# Shaping a minibinder for a YdeI/OmpD-associated protein

The target is a YdeI/OmpD-associated family protein from a Saprospiraceae bacterium, possibly a single domain of it.

Target sequence: MAVSPLFFKDKTEFRQWLEKNHDKEKELSVGFYKAGSGQQNMTWSESVDQALCFGWIDGVRHSIDDISYKIRFTPRKAASIWSKVNLEKMKELIDKNLVQEAGLKIYRERKMDNTNVYSFENEKNDFDEELKNRFLSFDDAWKFFNALAPSYQKNSIHWIQSAKQETTRLKRLQIIIDACSNHINIWKNPDLSRKK

Starting minibinder, 82 residues: MDPDEVLKKLRTDPDNEEARQFLKGAKKIKIVSADSFLNQKEKLIPKGSKQIDKFKINEKITVVVLENEKGEIIAFIIEKRQ

The site combines target loops, including I57 to R61 and S80 to S83, with helices bearing W44, D49, N86, Y118 and F120. The binder meets it mainly through its first strand, first helix and C-terminal end.

All structures and outcomes here come from a prediction model's assessment, not from experiments. Each variant is made from, and compared with, the best design so far, called the reference. Changes always name binder residues.

## I31F

Problem: I31, in the first strand, rests against target R61 and shares a backbone hydrogen bond with it. How does phenylalanine fare?

Solution: The change is predicted to be harmful and is dropped. The model finds no reliable binding arrangement. The larger ring may disturb the backbone pairing or the binder's own fold.

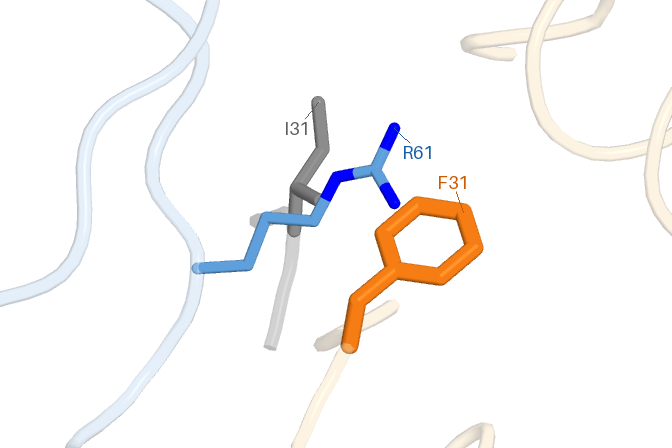
I31F beside target R61, with the old side chain gray, the new one orange and target residues blue. Here and below, any dashes link polar atoms that lie close in one sampled model; some don't hold up in repeat predictions, and the text doesn't count them.

## K41L

Problem: K41, in the first helix, has no lasting target contact. What does leucine do here?

Solution: Predicted binding is stronger, and this variant becomes the reference. The binder shifts, L41 meets target Y118, and binder E42 reaches target I81, while binder E79 leaves target W44. Leucine probably offers the tyrosine ring a better nonpolar partner.

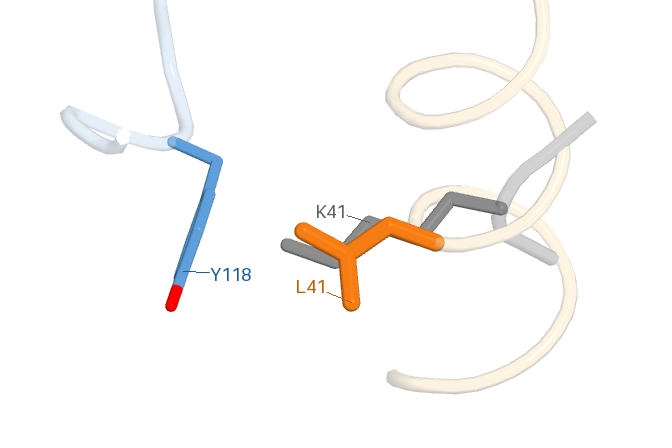
K41L near target Y118, with the old binder laid onto the new pose.

## D4P/N58S

Problem: Loop residue D4 forms salt bridges with target K34 and R61, while N58, in the second strand, has no steady partner. What follows from proline and serine?

Solution: The pair is predicted to impair binding and is discarded. No dependable pose emerges. Losing D4's negative charge is a plausible cause, though neither change is tested alone.

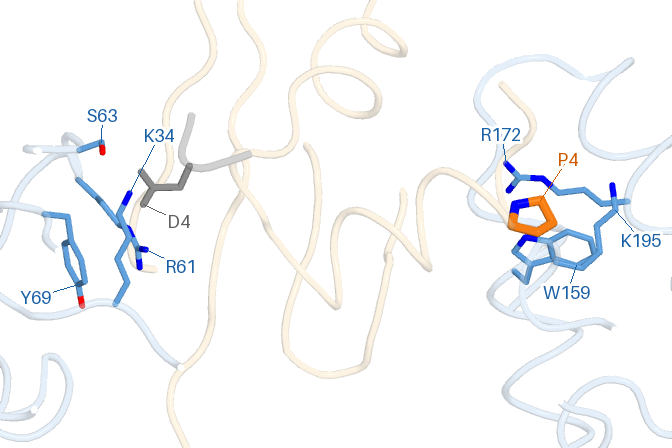
D4P near target K34 and R61, with the variant laid onto the earlier pose.

## K56S

Problem: K56, in the second strand, makes no consistent target contact. Does a small polar side chain matter?

Solution: The change is predicted to be harmless but no real gain, so the reference stays. The pose moves, yet S56 also finds no partner. Simply removing the lysine appears to achieve little.

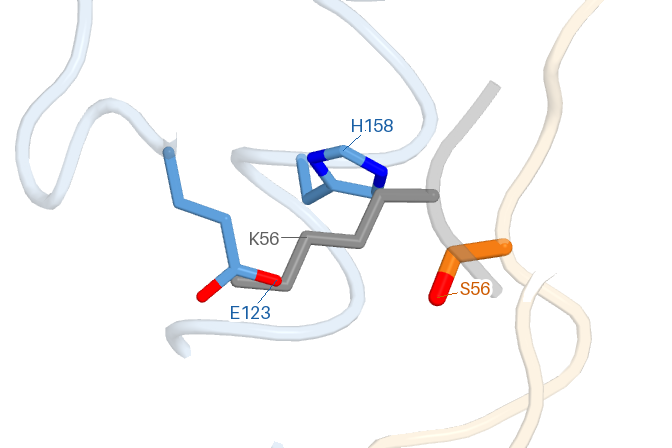
K56S with target E123 and H158.

## D35T

Problem: D35, in the first helix, forms a salt bridge with target R76, hydrogen-bonds to S83 and N86, and lies against I57 and W82. How does threonine compare?

Solution: The predicted effect is strongly negative, and D35 stays. The model cannot place the binder with confidence. Neutral, branched threonine probably cannot reproduce a network organized around a carboxylate.

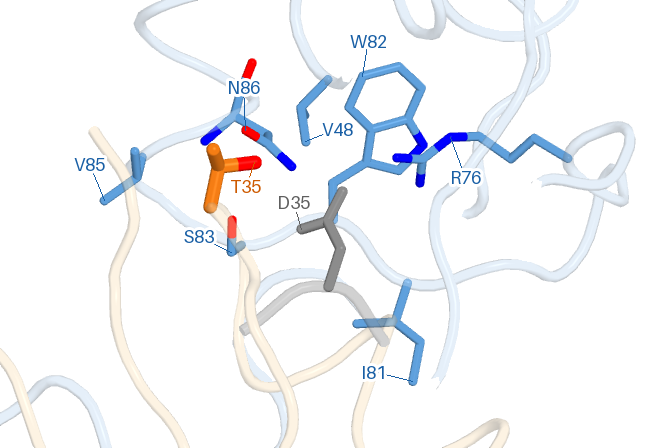
D35T among target R76, S83 and N86, with the variant laid onto the earlier pose.

## R11E/K54L/K56I

Problem: Loop residue R11 sits near the like charge of target R61. In the second strand, K54 grazes target F120 and K56 has no steady contact. What happens when all three positive charges go?

Solution: Predicted binding is much stronger, making this the reference. In a shifted pose, L54 lies against target H158. I56 meets target E123, K154 and H158, and its backbone hydrogen-bonds to N155. Binder D15 and E17 gain hydrogen bonds to target S151 and Y152, respectively, while E11 has no steady partner.

Relieved repulsion and a new nonpolar patch may both contribute, but the credit cannot be divided.

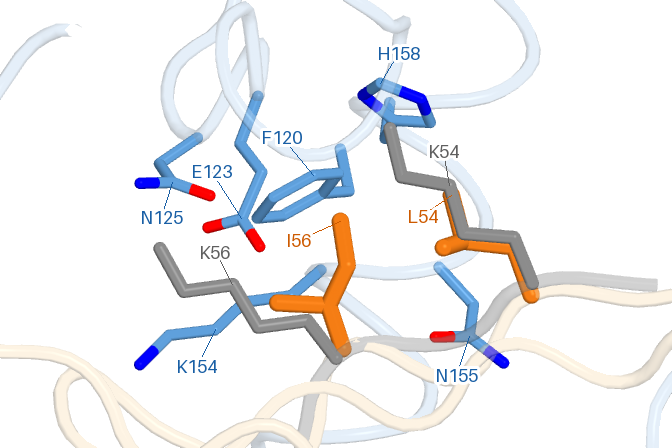
K54L and K56I near target F120, K154, N155 and H158, with the old binder laid onto the new pose.

## A34I/I78M

Problem: A34 in the first helix and I78 in the fourth strand both touch target F120. What is the effect of isoleucine and methionine?

Solution: The variant is about level by the score and is not kept. M78 still touches target F120, while I34 meets S83 and E121 instead. The pair seems to trade contacts without net benefit.

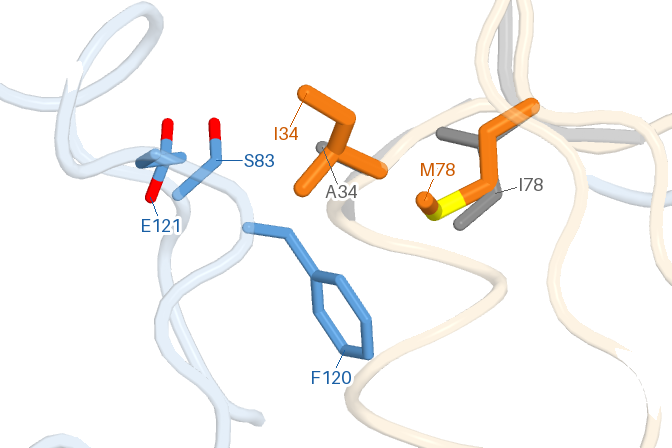
A34I and I78M around target S83, F120 and E121.

## N39Q/K80L

Problem: Helix residue N39 touches target S80 and I81 and hydrogen-bonds to the I81 backbone. Loop residue K80 forms a salt bridge with target E123. How do glutamine and leucine fare?

Solution: Together they are predicted to improve binding and are carried forward. Both polar links disappear, but Q39 rests on target I57, L80 brushes F120, and binder L54 gains contact with F120. Better packing may outweigh the lost bonds.

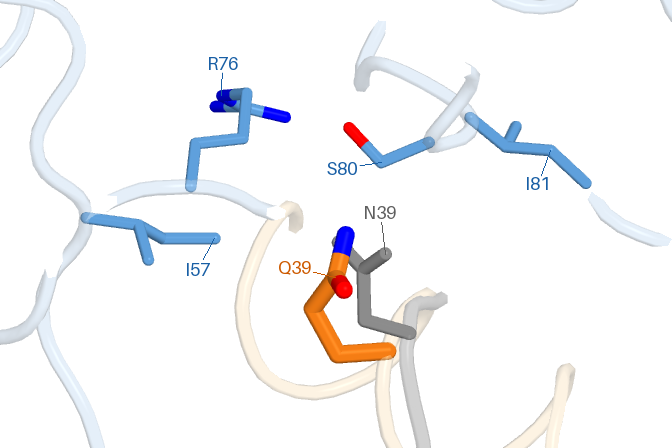
N39Q among target I57, R76, S80 and I81.

## Q51E/I56P

Problem: In the second strand, Q51 has no steady partner, while I56 lies against target K154 and H158 and bonds to N155 through its backbone. What do glutamate and proline do?

Solution: The variant is inferior by the score and is set aside. E51 remains unpartnered, and P56 only touches target N155. Binder D15 and E17 lose their links to target S151 and K188. Proline lacks a backbone NH and fits strands poorly, which may explain the result, though Q51E could contribute.

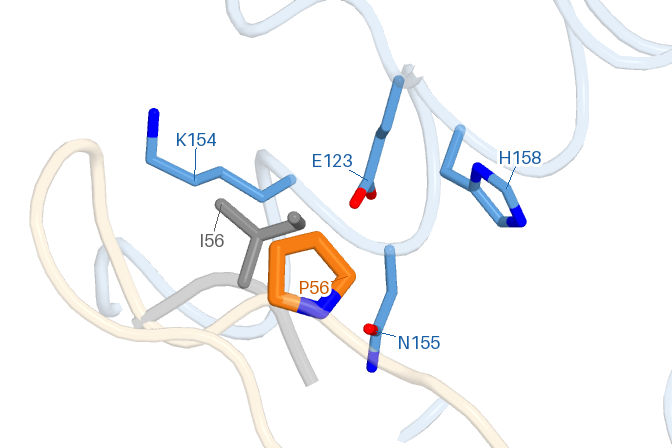
I56P near target K154, N155 and H158.

## Q21W/L80R

Problem: Loop residues Q21 and L80 only skim target K188 and F120, respectively. How do tryptophan and arginine compare?

Solution: Predicted binding is weaker, so the reference stands. W21 finds no partner, and R80 merely grazes target F120 and E121. The binder shifts and gains contacts at its N-terminus, but loses D4's salt bridge to target R61 and the bonds from D15 and R20 to target S151. That exchange appears unfavorable.

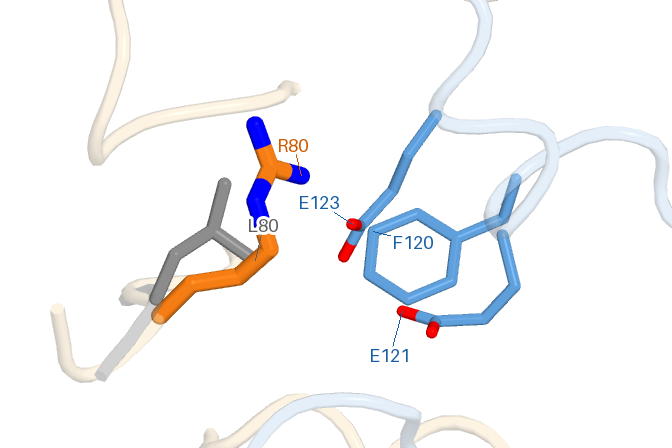
L80R near target F120, E121 and E123.

## Q39N

Problem: Q39, in the first helix, rests on target I57. What happens when it alone returns to asparagine?

Solution: The reversal is predicted to be harmful, and Q39 stays. N39 regains target S80 and I81, including the hydrogen bond, but leaves I57. Binder L54 loses target F120, and binder D15 switches from target S151 to Y152. This isolates a benefit of glutamine in this design, perhaps because its extra length seats the binder better.

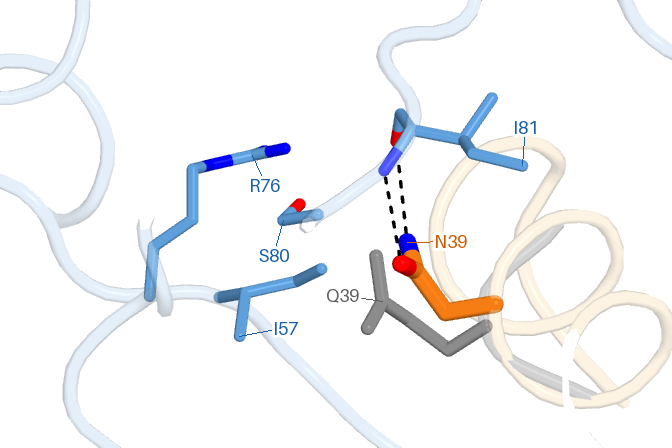
Q39N among target I57, R76, S80 and I81.

## D15Q/L80H/R81Y

Problem: All three sit in loops. D15 touches target A149 and hydrogen-bonds to S151, and L80 brushes F120. R81 lies along target W44, V48 and V85, hydrogen-bonds to S45 and N86, and pairs with D49, despite nearby K89. What results from replacing them?

Solution: The variant is far inferior by the score and is dropped. The pose shifts, Q15 loses its partners, H80 meets target F120, and Y81 retains only packing against W44 and S45. Losing arginine's polar network probably matters, although the links from binder D15, E17 and R20 also suffer.

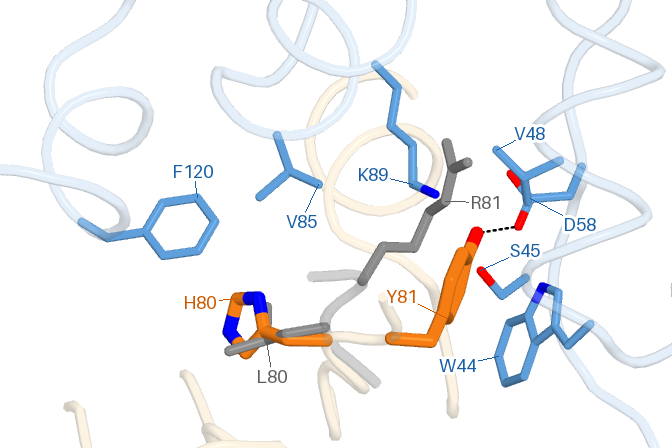
R81Y and L80H near target W44, S45, V48 and F120.

## D15E/L54K/I56P

Problem: Loop residue D15 contacts target A149 and S151. Strand residues L54 and I56 together cover target F120, K154 and H158, and both bond to N155 through their backbones. How does this triple change fare?

Solution: The predicted effect is negative, and the reference holds. K54 keeps target F120 and gains a salt bridge with E123, but E15 and P56 have no steady contacts. The new charge pair apparently cannot replace the lost hold on target S151 to H158.

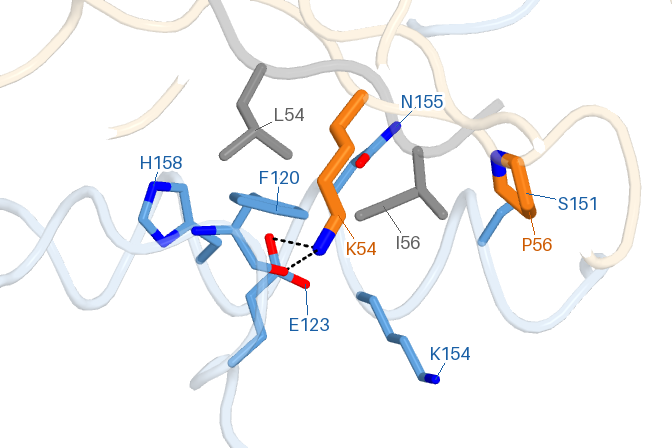
L54K and I56P near target F120, E123, N155 and H158.

## D15E/Q39N

Problem: Loop residue D15 contacts target A149 and S151, and helix residue Q39 touches I57. What if the first is lengthened and the second shortened?

Solution: The combination is predicted to impair binding and is not adopted. E15 keeps both partners, while N39 again swaps target I57 for S80 and I81. Since Q39N alone also ranks lower, it may account for the decline.

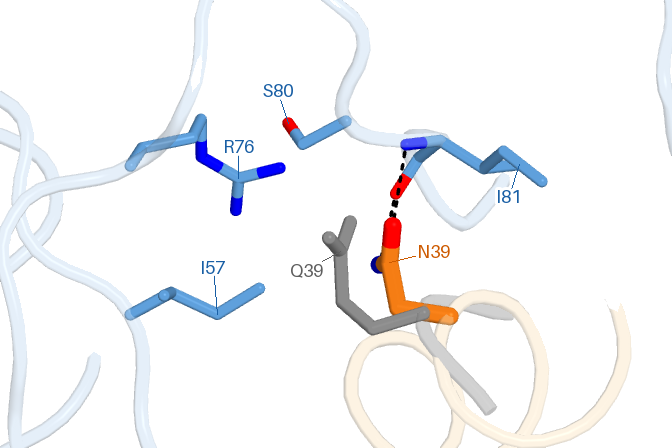
Q39N with target I57, R76, S80 and I81.

## D15E/Q39N/I56P

Problem: D15 contacts target A149 and S151, Q39 touches I57, and I56 engages K154, N155 and H158. What happens when the strand proline joins the previous pair?

Solution: Predicted binding is much weaker than for the reference, which stays. The binder shifts, E15 loses contact, N39 meets target S80 and I81, and P56 touches only N155. Binder E17 and R20 lose their links to target K188 and S151. The steeper decline than with the pair alone implicates proline, probably through loosening this flank.

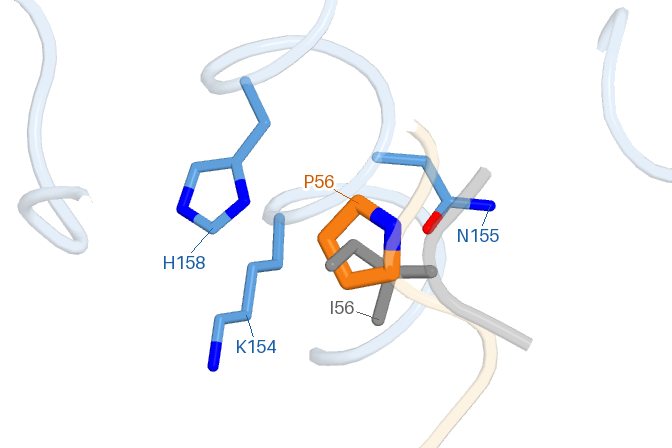
I56P beside target K154, N155 and H158.

## R20V/R81E

Problem: Loop residue R20 hydrogen-bonds to target S151 and lies against Y152. R81 has its network around target W44, S45, D49 and N86. What do valine and glutamate do?

Solution: The pair is predicted to be very harmful and is discarded. In a shifted pose, V20 has no steady contact and E81 touches only target S45. Glutamate likely repels target D49, and valine cannot supply arginine's side-chain hydrogen bond, so both may contribute.

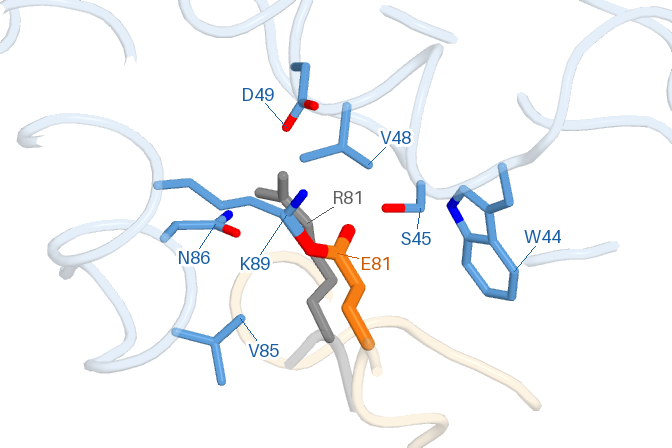
R81E among target W44, S45, D49 and N86.

## E17S/E59D

Problem: E17 hydrogen-bonds to target Y152 and forms a salt bridge with K188, while E59 has no steady partner. How does shortening these loop residues turn out?

Solution: The predicted effect is strongly negative, and neither change is kept. Neither new residue holds the target. The binder moves, gaining contacts with target R61, while binder D15 and R20 lose target S151. E17 may steady this whole loop, though it is not tested alone.

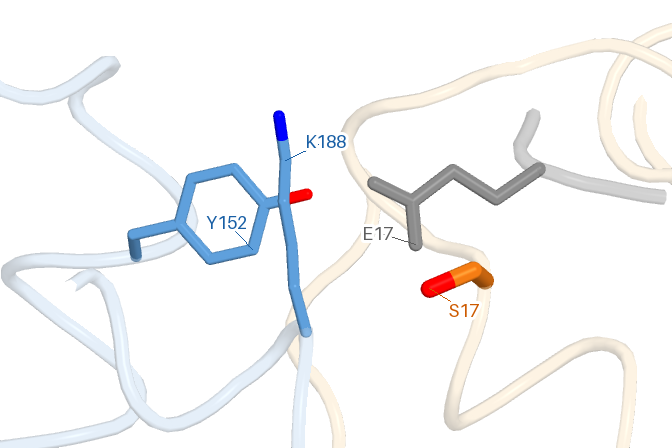
E17S near target Y152 and K188.

## What this target wants

The best design carries R11E/N39Q/K41L/K54L/K56I/K80L. It has a confidently modelled interface and is far superior to the start by the score.

Final sequence: MDPDEVLKKLETDPDNEEARQFLKGAKKIKIVSADSFLQQLEKLIPKGSKQIDLFIINEKITVVVLENEKGEIIAFIIELRQ

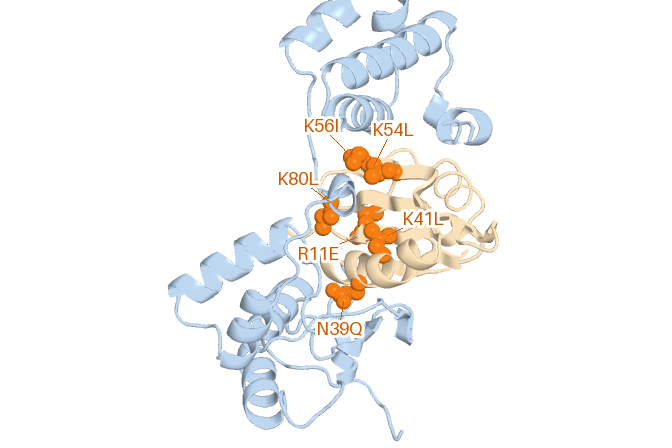
The final complex, with the target pale blue, the binder pale orange and side chains that differ from the start as orange spheres.

The predictions favor two charged anchors on the binder: aspartate at 35 for target R76, S83 and N86, and arginine at 81 for target W44, S45 and D49. They also favor isoleucine at 31 beside target R61, and glutamine over asparagine at 39, against target I57. Leucine at 41 helps when introduced, although it has no steady contact in the final model.

Grouped changes support nonpolar side chains at binder positions 54 and 56, facing target F120, K154 and H158, with backbones available to bond to N155. They also support keeping binder D4 for target K34 and R61, an acidic residue at 15 for target S151, and binder E17 and R20 for the patch of target S151, Y152 and K188.

The predictions argue against phenylalanine at 31, threonine at 35 and proline at 56, and, less directly, against replacing R81 or shortening E17. A regained hydrogen bond or salt bridge is no assurance of better predicted binding when packing is lost with it.